The nanobody in this study covers a mostly helical surface on a tail fiber domain-containing protein from Staphylococcus agnetis. Greasy leucine, methionine and valine side chains sit there among charged ones, with a smaller polar patch from earlier in the chain alongside. All structures and binding outcomes here come from a model's predictions, and none has been measured.

The target sequence, possibly one domain of the protein: SQGIWTSSEKYKENIVEWNDNVLQKIKDTKLYEYDLISEKDTPNQRRHHGVIIERQTPKEWVVEDGVDQYEMTTWSLKAIQELLVNMELMDKRIKELEGLDNE

The starting nanobody: QVQLVESGGGSVQAGGSLRLSCAASGVTSSNALLGWFRQAPGKQREFVAAILVSTGFPYYADSVKGRFTITRDNAKNTMYLQMDSLKPEDTAVYYCNAMMLVGGKKIPDYWGQGTQVTVSS

Folding the sequences together gives this model.
């Protein structure tokens, strides 16, 4: 129960395919390296990598003072899918320009 | 259903400018490559410019770099080709083109009917 978010359609309604473009928003997102204030002067102090909600972070990821990691993960998958399709489009265009379609 | 309708063609003196438009209905996906080709009489059709819908990243043939600019207005589903410093060798029929993934497997080409651009010296 705890920490398990439902993915079954039985908990969802008004389901449509996600057709929005996320690739440009991902490209515009800023990633930071930082120290956590809570780790200062502790033996576990280390550098971290992440987003800062006040600095070039998609609002769709923001929940209060934090981020929705499931949303971020889903956006990353969407971006990868968009990149793969872009590669297919460019591959086809290259083949057309080189005259290799019939081979 | 994909439909591409070009406009903005015409006649202009060398050194002049024209802006072509392509209204693209049925191109609803962020997963499209839009572009322009041209064909002069007696010559092969040649690539002019393209733009990836997902990123807005443009591509140009060497012969038009620095003179032509491709852009897209997402709100109007319209692609533009701004043609500056036109030369007589730019005279051709210009075709709007779209490629997109259909049904998860196929990438058909869609073409407009073309618009004539004539550059006189």
């Amino acid at each position: 129960s705890q920490g398990i978010w439902t993915s079954s359609e039985k908990y969802k309604e008004n389901i449509v395919e996600w057709n929005d473009n996320v690739l440009q928003k991902i490209k515009d997102t800023k990633l930071y390296e930082y120290d956590l204030i809570s780790e200062k002067d502790t033996p576990n102090q280390r550098r971290h990598h992440g987003v800062i909600i006040e600095r070039q972070t998609p609002k769709e990821w923001v929940v209060e003072d934090g981020v929705d990691q499931y949303e971020m993960t889903t956006w990353s998958l969407k971006a990868i899918q968009e990149l793969l399709v872009n590669m297919e489009l460019m591959d086809k265009r290259i083949k057309e320009l080189e005259g290799l379609d019939n081979e | 259903q994909v439909q591409l309708v070009e406009s903005g063609g015409g006649s202009v003196q060398a050194g002049g400018s024209l802006r072509l438009s392509c209204a693209a209905s049925g191109v609803t996906s962020s997963n499209a490559l839009l572009g322009w080709f041209r064909q002069a009489p007696g010559k092969q059709r040649e690539f002019v410019a393209a733009i990836l819908v997902s990123t807005g990243f443009p591509y140009y043939a060497d012969s038009v770099k620095g003179r032509f600019t491709i852009t897209r207005d997402n709100a109007k589903n319209t692609m533009y080709l701004q043609m500056d410093s036109l030369k007589p060798e730019d005279t051709a029929v210009y075709y709007c083109n779209a490629m997109m993934l259909v049904g998860g497997k196929k990438i058909p080409d869609y073409w407009g009917q073309g618009t004539q651009v004539t550059v006189s010296s």

Residues are numbered sequentially along each chain, without an antibody numbering scheme. At the start, the binder's L33 and M99 lie against the target's L89 and R93, framework residues F37 and F47 cover target L97, and CDR2 reaches target L23, N86 and M90. Each design makes swaps in the binder and is compared with the current lead, the best design so far.

## Design 1: L52F

L52F, in CDR2, makes no real difference in silico. The leucine touches target N86, and the larger phenylalanine also reaches L89 and M90. However, binder L33 loses target M90 and binder F37 loses target L97, so the new contacts may only replace old ones. The starting design remains the lead.

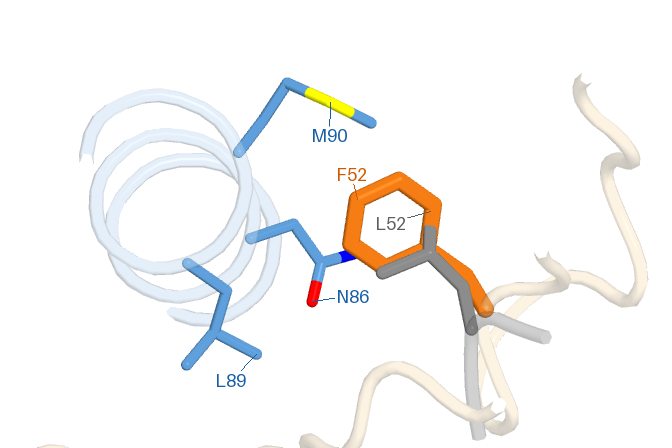
L52F beside target N86, L89 and M90, with the old side chain in gray, the new one in orange and the target in blue. These views use one predicted model apiece and draw its polar contacts as dashes; the text follows the consensus of the predictions, so the two can differ.

## Design 2: L33W

L33W, in CDR1, is expected to hurt. The leucine nestles against target L89, M90 and R93, whereas with tryptophan the model cannot place the binder reliably. The double ring is probably a poor fit for this central spot, and the swap is dropped.

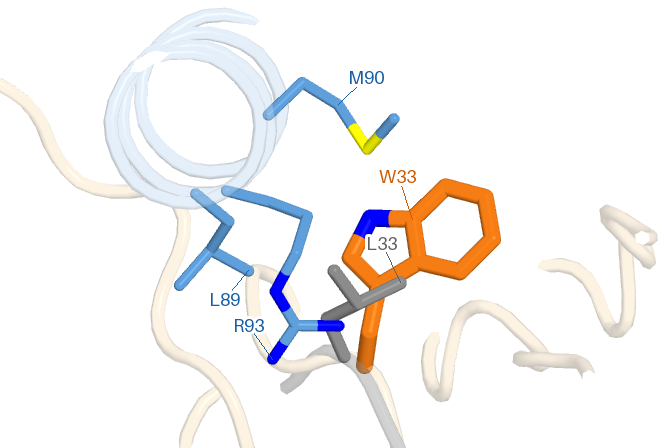
L33W laid onto the earlier pose, near target L89, M90 and R93.

## Design 3: L101K

L101K, in CDR3, outperforms the lead in silico. Lysine keeps the leucine's contact with target V85 and adds a salt bridge to E88. That pairing likely explains the gain, since lysine offers a greasy stem for the valine and a positive tip for the glutamate. Elsewhere, binder T55 trades its contact with target L23 for a backbone hydrogen bond to K27. This becomes the current lead.

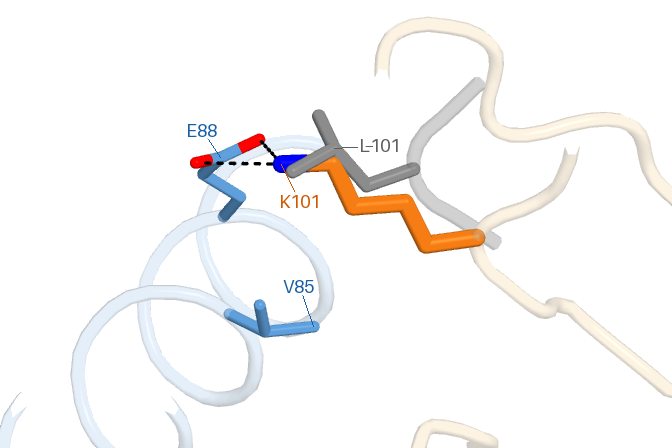
L101K with target V85 and E88.

## Design 4: T55A

T55A, in CDR2, leaves the prediction about level. The backbone hydrogen bond to target K27 goes, and the small alanine only grazes L23, Q24, K27 and N86. That bond seems to contribute little, but the swap brings no benefit and is not kept.

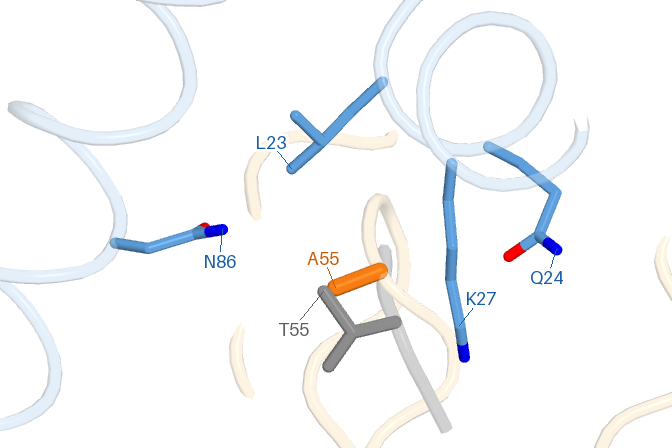
T55A among target L23, Q24, K27 and N86.

## Design 5: K101I and D109N

Pairing K101I with D109N in CDR3 brings a large predicted loss. In the lead, K101 forms a salt bridge with target E88 and D109 forms one with target R93, though it sits near the like-charged E96. The variant removes both charges and has no dependable pose. Lost charge pairing is a plausible cause, but the blame cannot be divided between the swaps. Both are discarded.

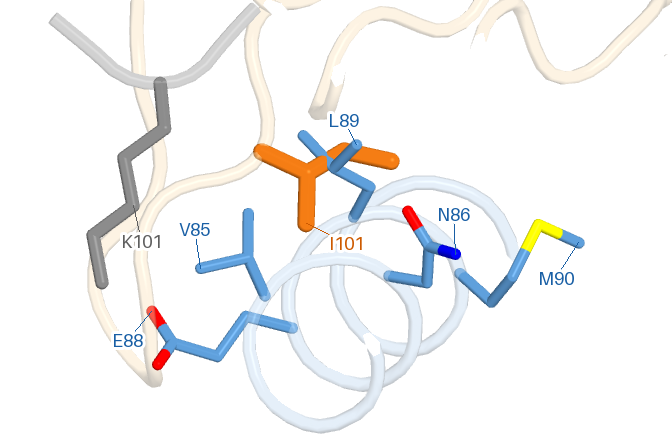
K101I laid onto the earlier pose, near target V85, E88 and L89.

## Design 6: Y59F and I107V

Y59F in CDR2 and I107V in CDR3 are together expected to hurt badly. Y59 rests on target M90, while I107 lies across E88, L89 and K92, with a backbone hydrogen bond to K92. The swaps remove only a hydroxyl and a methyl group, yet the binder's placement becomes uncertain. The contacts do not explain so large a drop, and the lead stands.

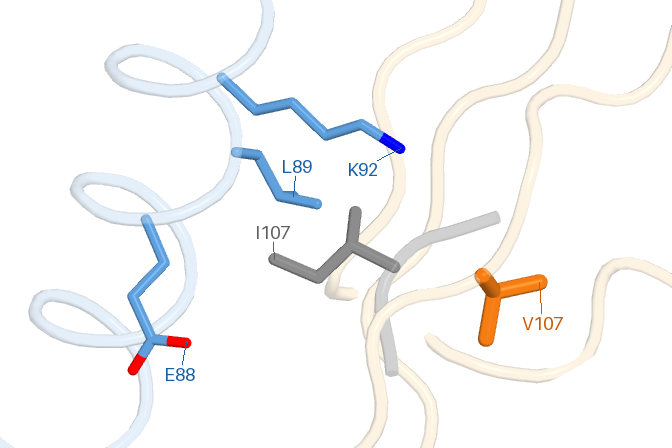
I107V laid onto the earlier pose, beside target E88, L89 and K92.

## Design 7: Y59L and M99Y

With Y59L and M99Y, the binder underperforms by a wide margin in silico. Besides Y59's contact with target M90, this alters a CDR3 methionine that fits against L89, K92 and R93. A rigid ring may not follow that surface as a flexible chain does, though the pose is too uncertain to tell. Neither swap stays.

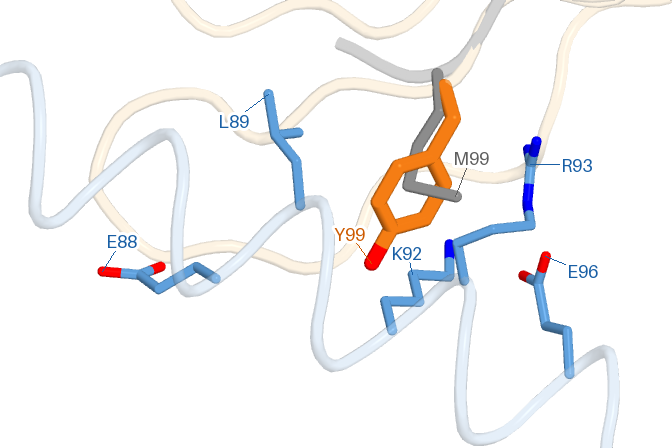
M99Y laid onto the earlier pose, near target L89, K92 and R93.

## Design 8: L33P and Y59T

L33P with Y59T is another large predicted loss, and is set aside. Both original residues touch target M90, and L33 also meets R93. The replacements are shorter, and proline restricts the backbone, either of which might explain why no convincing pose emerges.

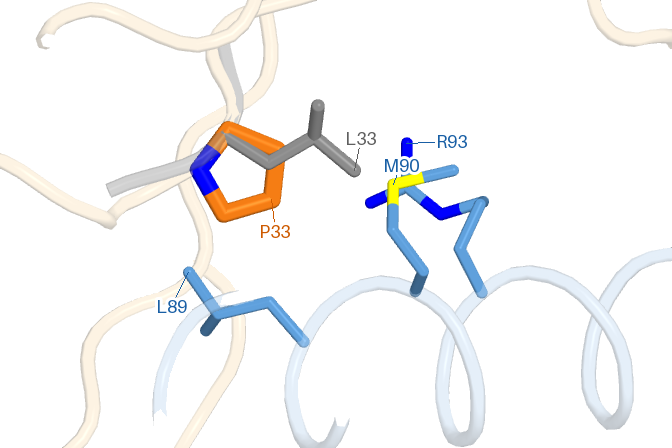
L33P laid onto the earlier pose, near target L89, M90 and R93.

## Design 9: S54F and P108A

The combination of S54F and P108A underperforms in silico. S54, in CDR2, hydrogen bonds to target N86, while P108, in CDR3, only brushes K92. Phenylalanine's side chain cannot make that bond, and alanine may loosen the loop. The model settles on no clear arrangement, so the cause stays open and the lead is unchanged.

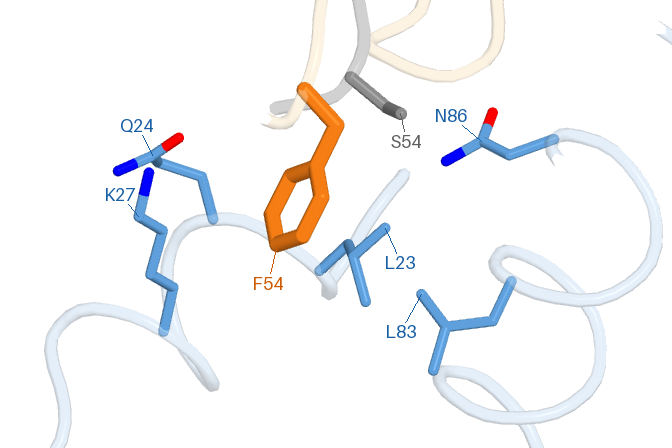
S54F among target L23, Q24, K27 and N86.

## Design 10: I107Y and P108Y

Swapping in I107Y and P108Y is expected to hurt. Two bulky rings replace the isoleucine lying on target E88, L89 and K92 and the proline beside it. Crowding or a reshaped CDR3 could be responsible, but there is no trustworthy pose to check. The pair is dropped.

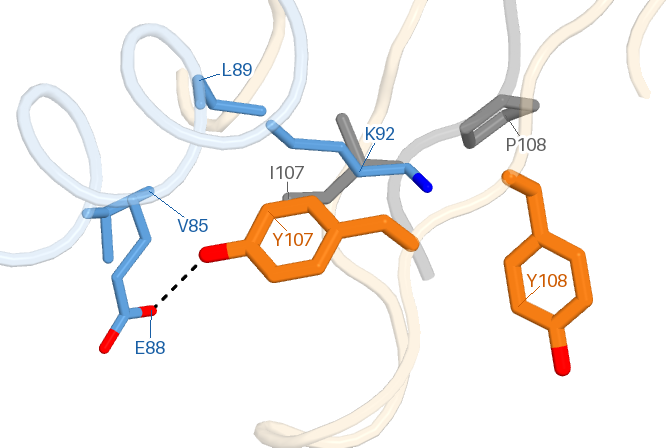
I107Y and P108Y near target V85, E88, L89 and K92.

## Design 11: L33F and M100F

L33F plus M100F gives a predicted loss and is not carried forward. L33 contacts target M90 and R93, whereas M100, in CDR3, just skims L89. As with L33W, a ring at position 33 comes with an uncertain pose, although M100F could contribute here.

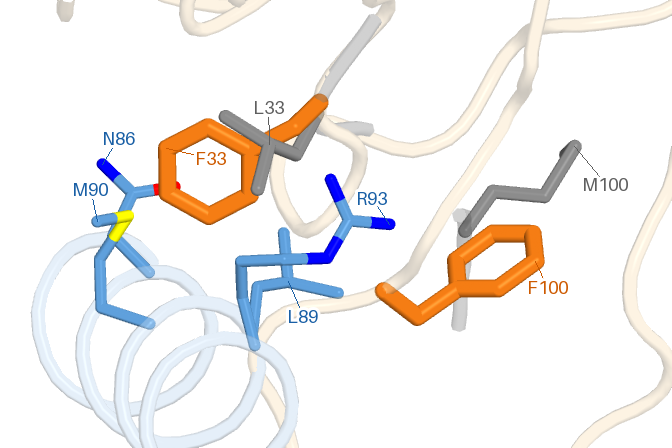
L33F and M100F laid onto the earlier pose, near target N86, L89, M90 and R93.

## Design 12: S54N and T55V

S54N and T55V together deliver a predicted gain. Asparagine preserves the serine's hydrogen bond to target N86. Valine gives up the backbone bond to K27 and settles against L23, while binder F57 comes to rest on target K27. A polar residue facing the asparagine and a greasy one facing the leucine look well matched, though neither can be credited alone. This is the new lead.

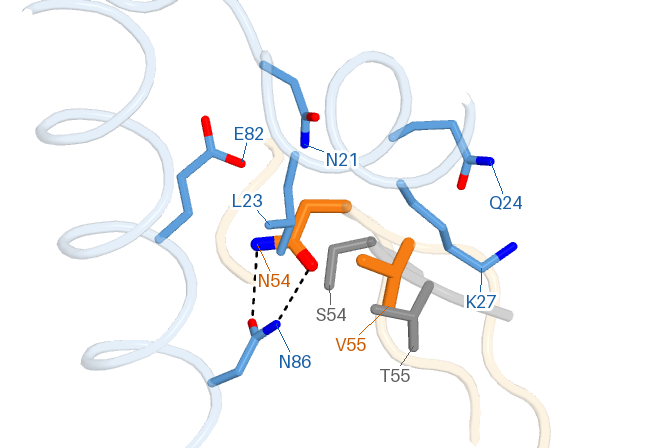
S54N and T55V with target L23, K27, E82 and N86.

## Design 13: L33R and Y59W

The design carrying L33R and Y59W falls far behind in silico. In the lead, L33 meets target L89, M90 and R93, and Y59 meets M90. Arginine would bring a positive charge to a greasy spot beside R93, and tryptophan adds bulk. Either might account for the unreliable pose, and both are rejected.

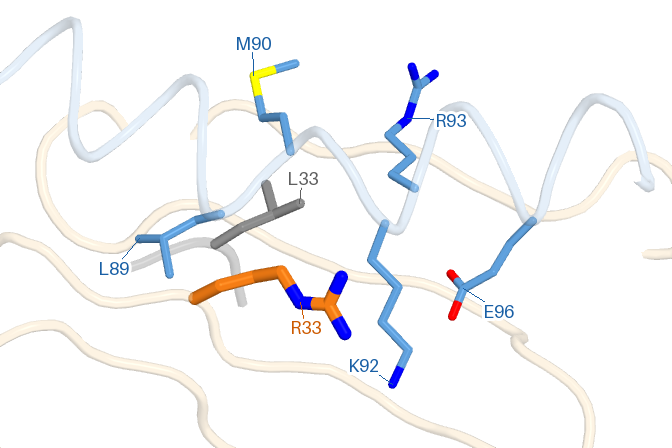
L33R near target L89, M90 and R93.

## Design 14: Y59D and P108K

Y59D with P108K is predicted to be roughly neutral. Y59 had touched target M90 and P108 had grazed K92, but neither replacement keeps a lasting contact. Binder L33 and L52 also lose M90, and K101 loses V85. Perhaps in compensation, binder N54 gains contact with target N21 and a hydrogen bond to E82.

The tyrosine is evidently dispensable in this setting, which cautions against blaming it for the earlier paired losses. The lead does not change.

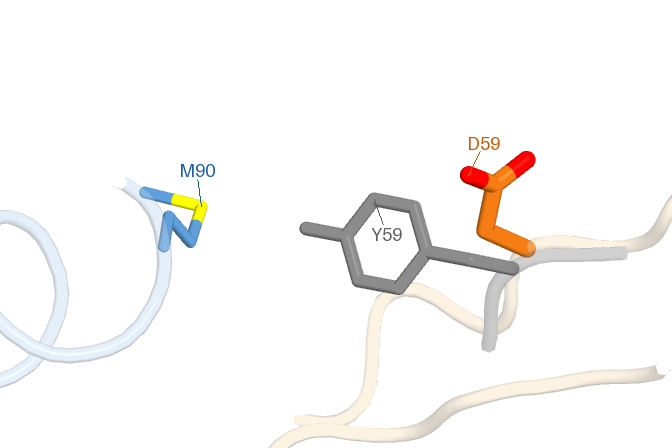
Y59D and target M90.

## Design 15: S30T and I107E

S30T in CDR1, combined with I107E, is expected to hurt. Threonine keeps the serine's contact and hydrogen bond with target N21. Glutamate, however, loses the isoleucine's hold on E88, L89 and K92, and binder D109 loses its salt bridge to target R93. Suspicion falls on I107E, since a negative charge is ill suited to a spot by L89 and E88, but it is not tested alone. Neither swap is kept.

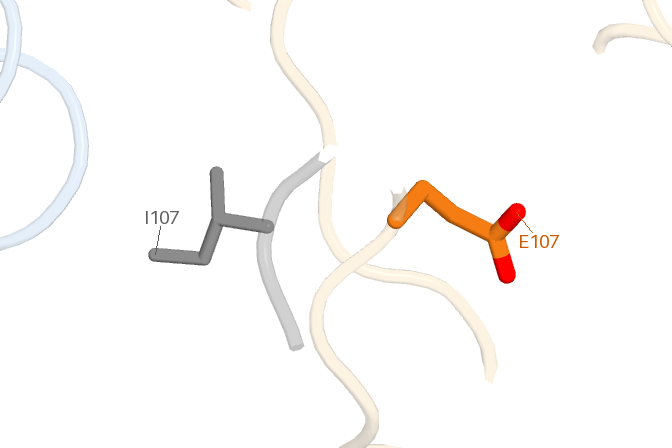
I107E, with the old binder laid onto the new pose and no target residue close enough to draw.

## Design 16: L33I and M99N

L33I and M99N add up to a large predicted loss. Both original side chains cover target L89 and R93, with L33 also reaching M90 and M99 reaching K92. Isoleucine branches closer to the backbone, and asparagine is short and polar, so the greasy core may no longer fit. The binder cannot be placed with confidence, and the lead holds.

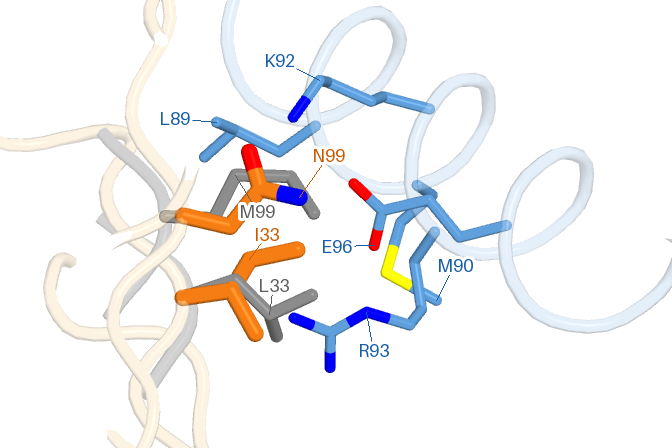
L33I and M99N laid onto the earlier pose, near target L89, M90, K92 and R93.

## Design 17: L52F and D109Q

L52F with D109Q outperforms the lead in silico. Phenylalanine adds target L89 to the leucine's contacts with N86 and M90. Glutamine replaces salt bridges to K92 and R93 with hydrogen bonds to R93 and E96, removing a negative charge close to E96.

Binder N54 also gains contact with target N21, a hydrogen bond to E82 and a backbone-to-backbone bond with Q24, while binder L33 loses R93 and F57 loses K27. L52F was neutral in design 1, which hints that relieving the repulsion matters, but the surrounding sequence has since changed. Both swaps enter the lead.

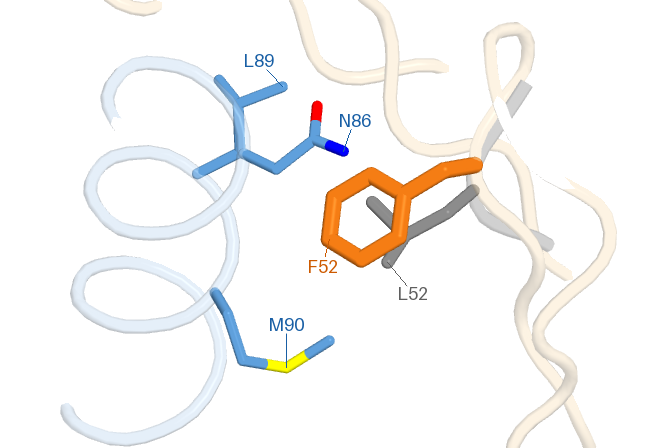
L52F against target N86, L89 and M90.

## Design 18: G56D and F57I

G56D and F57I, both in CDR2, are expected to help. Glycine makes backbone hydrogen bonds to target Q24 and K27, and aspartate keeps only the one to Q24. Isoleucine, like the phenylalanine before it, has just a glancing contact with K27. These contacts do not explain the gain, and both swaps are kept.

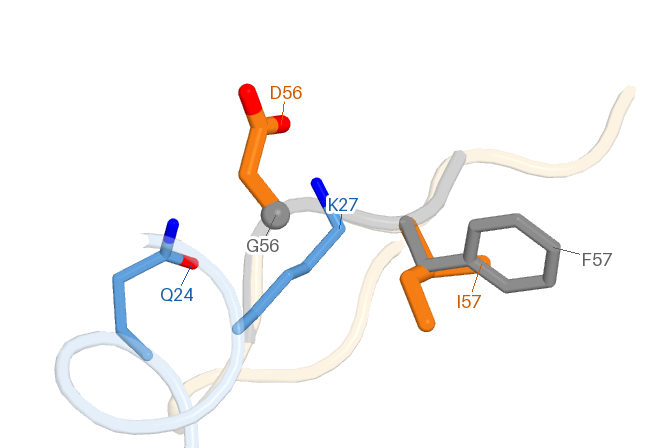
G56D and F57I beside target Q24 and K27.

## The final design

Design 18 is the best overall, carrying L52F, S54N, T55V, G56D, F57I, L101K and D109Q. It far outperforms the start in silico, although its predicted interface is only moderately confident.

Its sequence: QVQLVESGGGSVQAGGSLRLSCAASGVTSSNALLGWFRQAPGKQREFVAAIFVNVDIPYYADSVKGRFTITRDNAKNTMYLQMDSLKPEDTAVYYCNAMMKVGGKKIPQYWGQGTQVTVSS

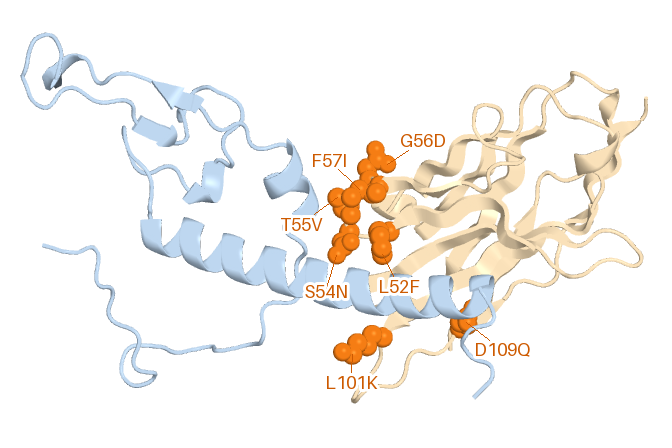
The final complex, with the target in pale blue, the binder in pale orange and side chains that differ from the start as orange spheres.

## What this target wants

The predictions favor a greasy center over target L89, M90 and the stems of K92 and R93, supplied by binder L33, M99 and I107, with F52 alongside. Every design that alters 33, 99 or 107 underperforms, even with conservative swaps, though only L33W is tested alone. Framework F37 and F47 extend this cover to target R93 and L97, but are never varied.

Around that center, the predictions favor matched side chains. Lysine at binder position 101, the only gain traced to a single swap, spans target V85 and E88. The best design also has a neutral glutamine at 109 between target R93 and E96, an asparagine at 54 bonding to E82 and N86, and a valine at 55 against L23.

The changes to avoid, on this computed evidence, are rings, charges or shorter side chains at 33, 99 and 107, and removing the charges at 101 and 109 together.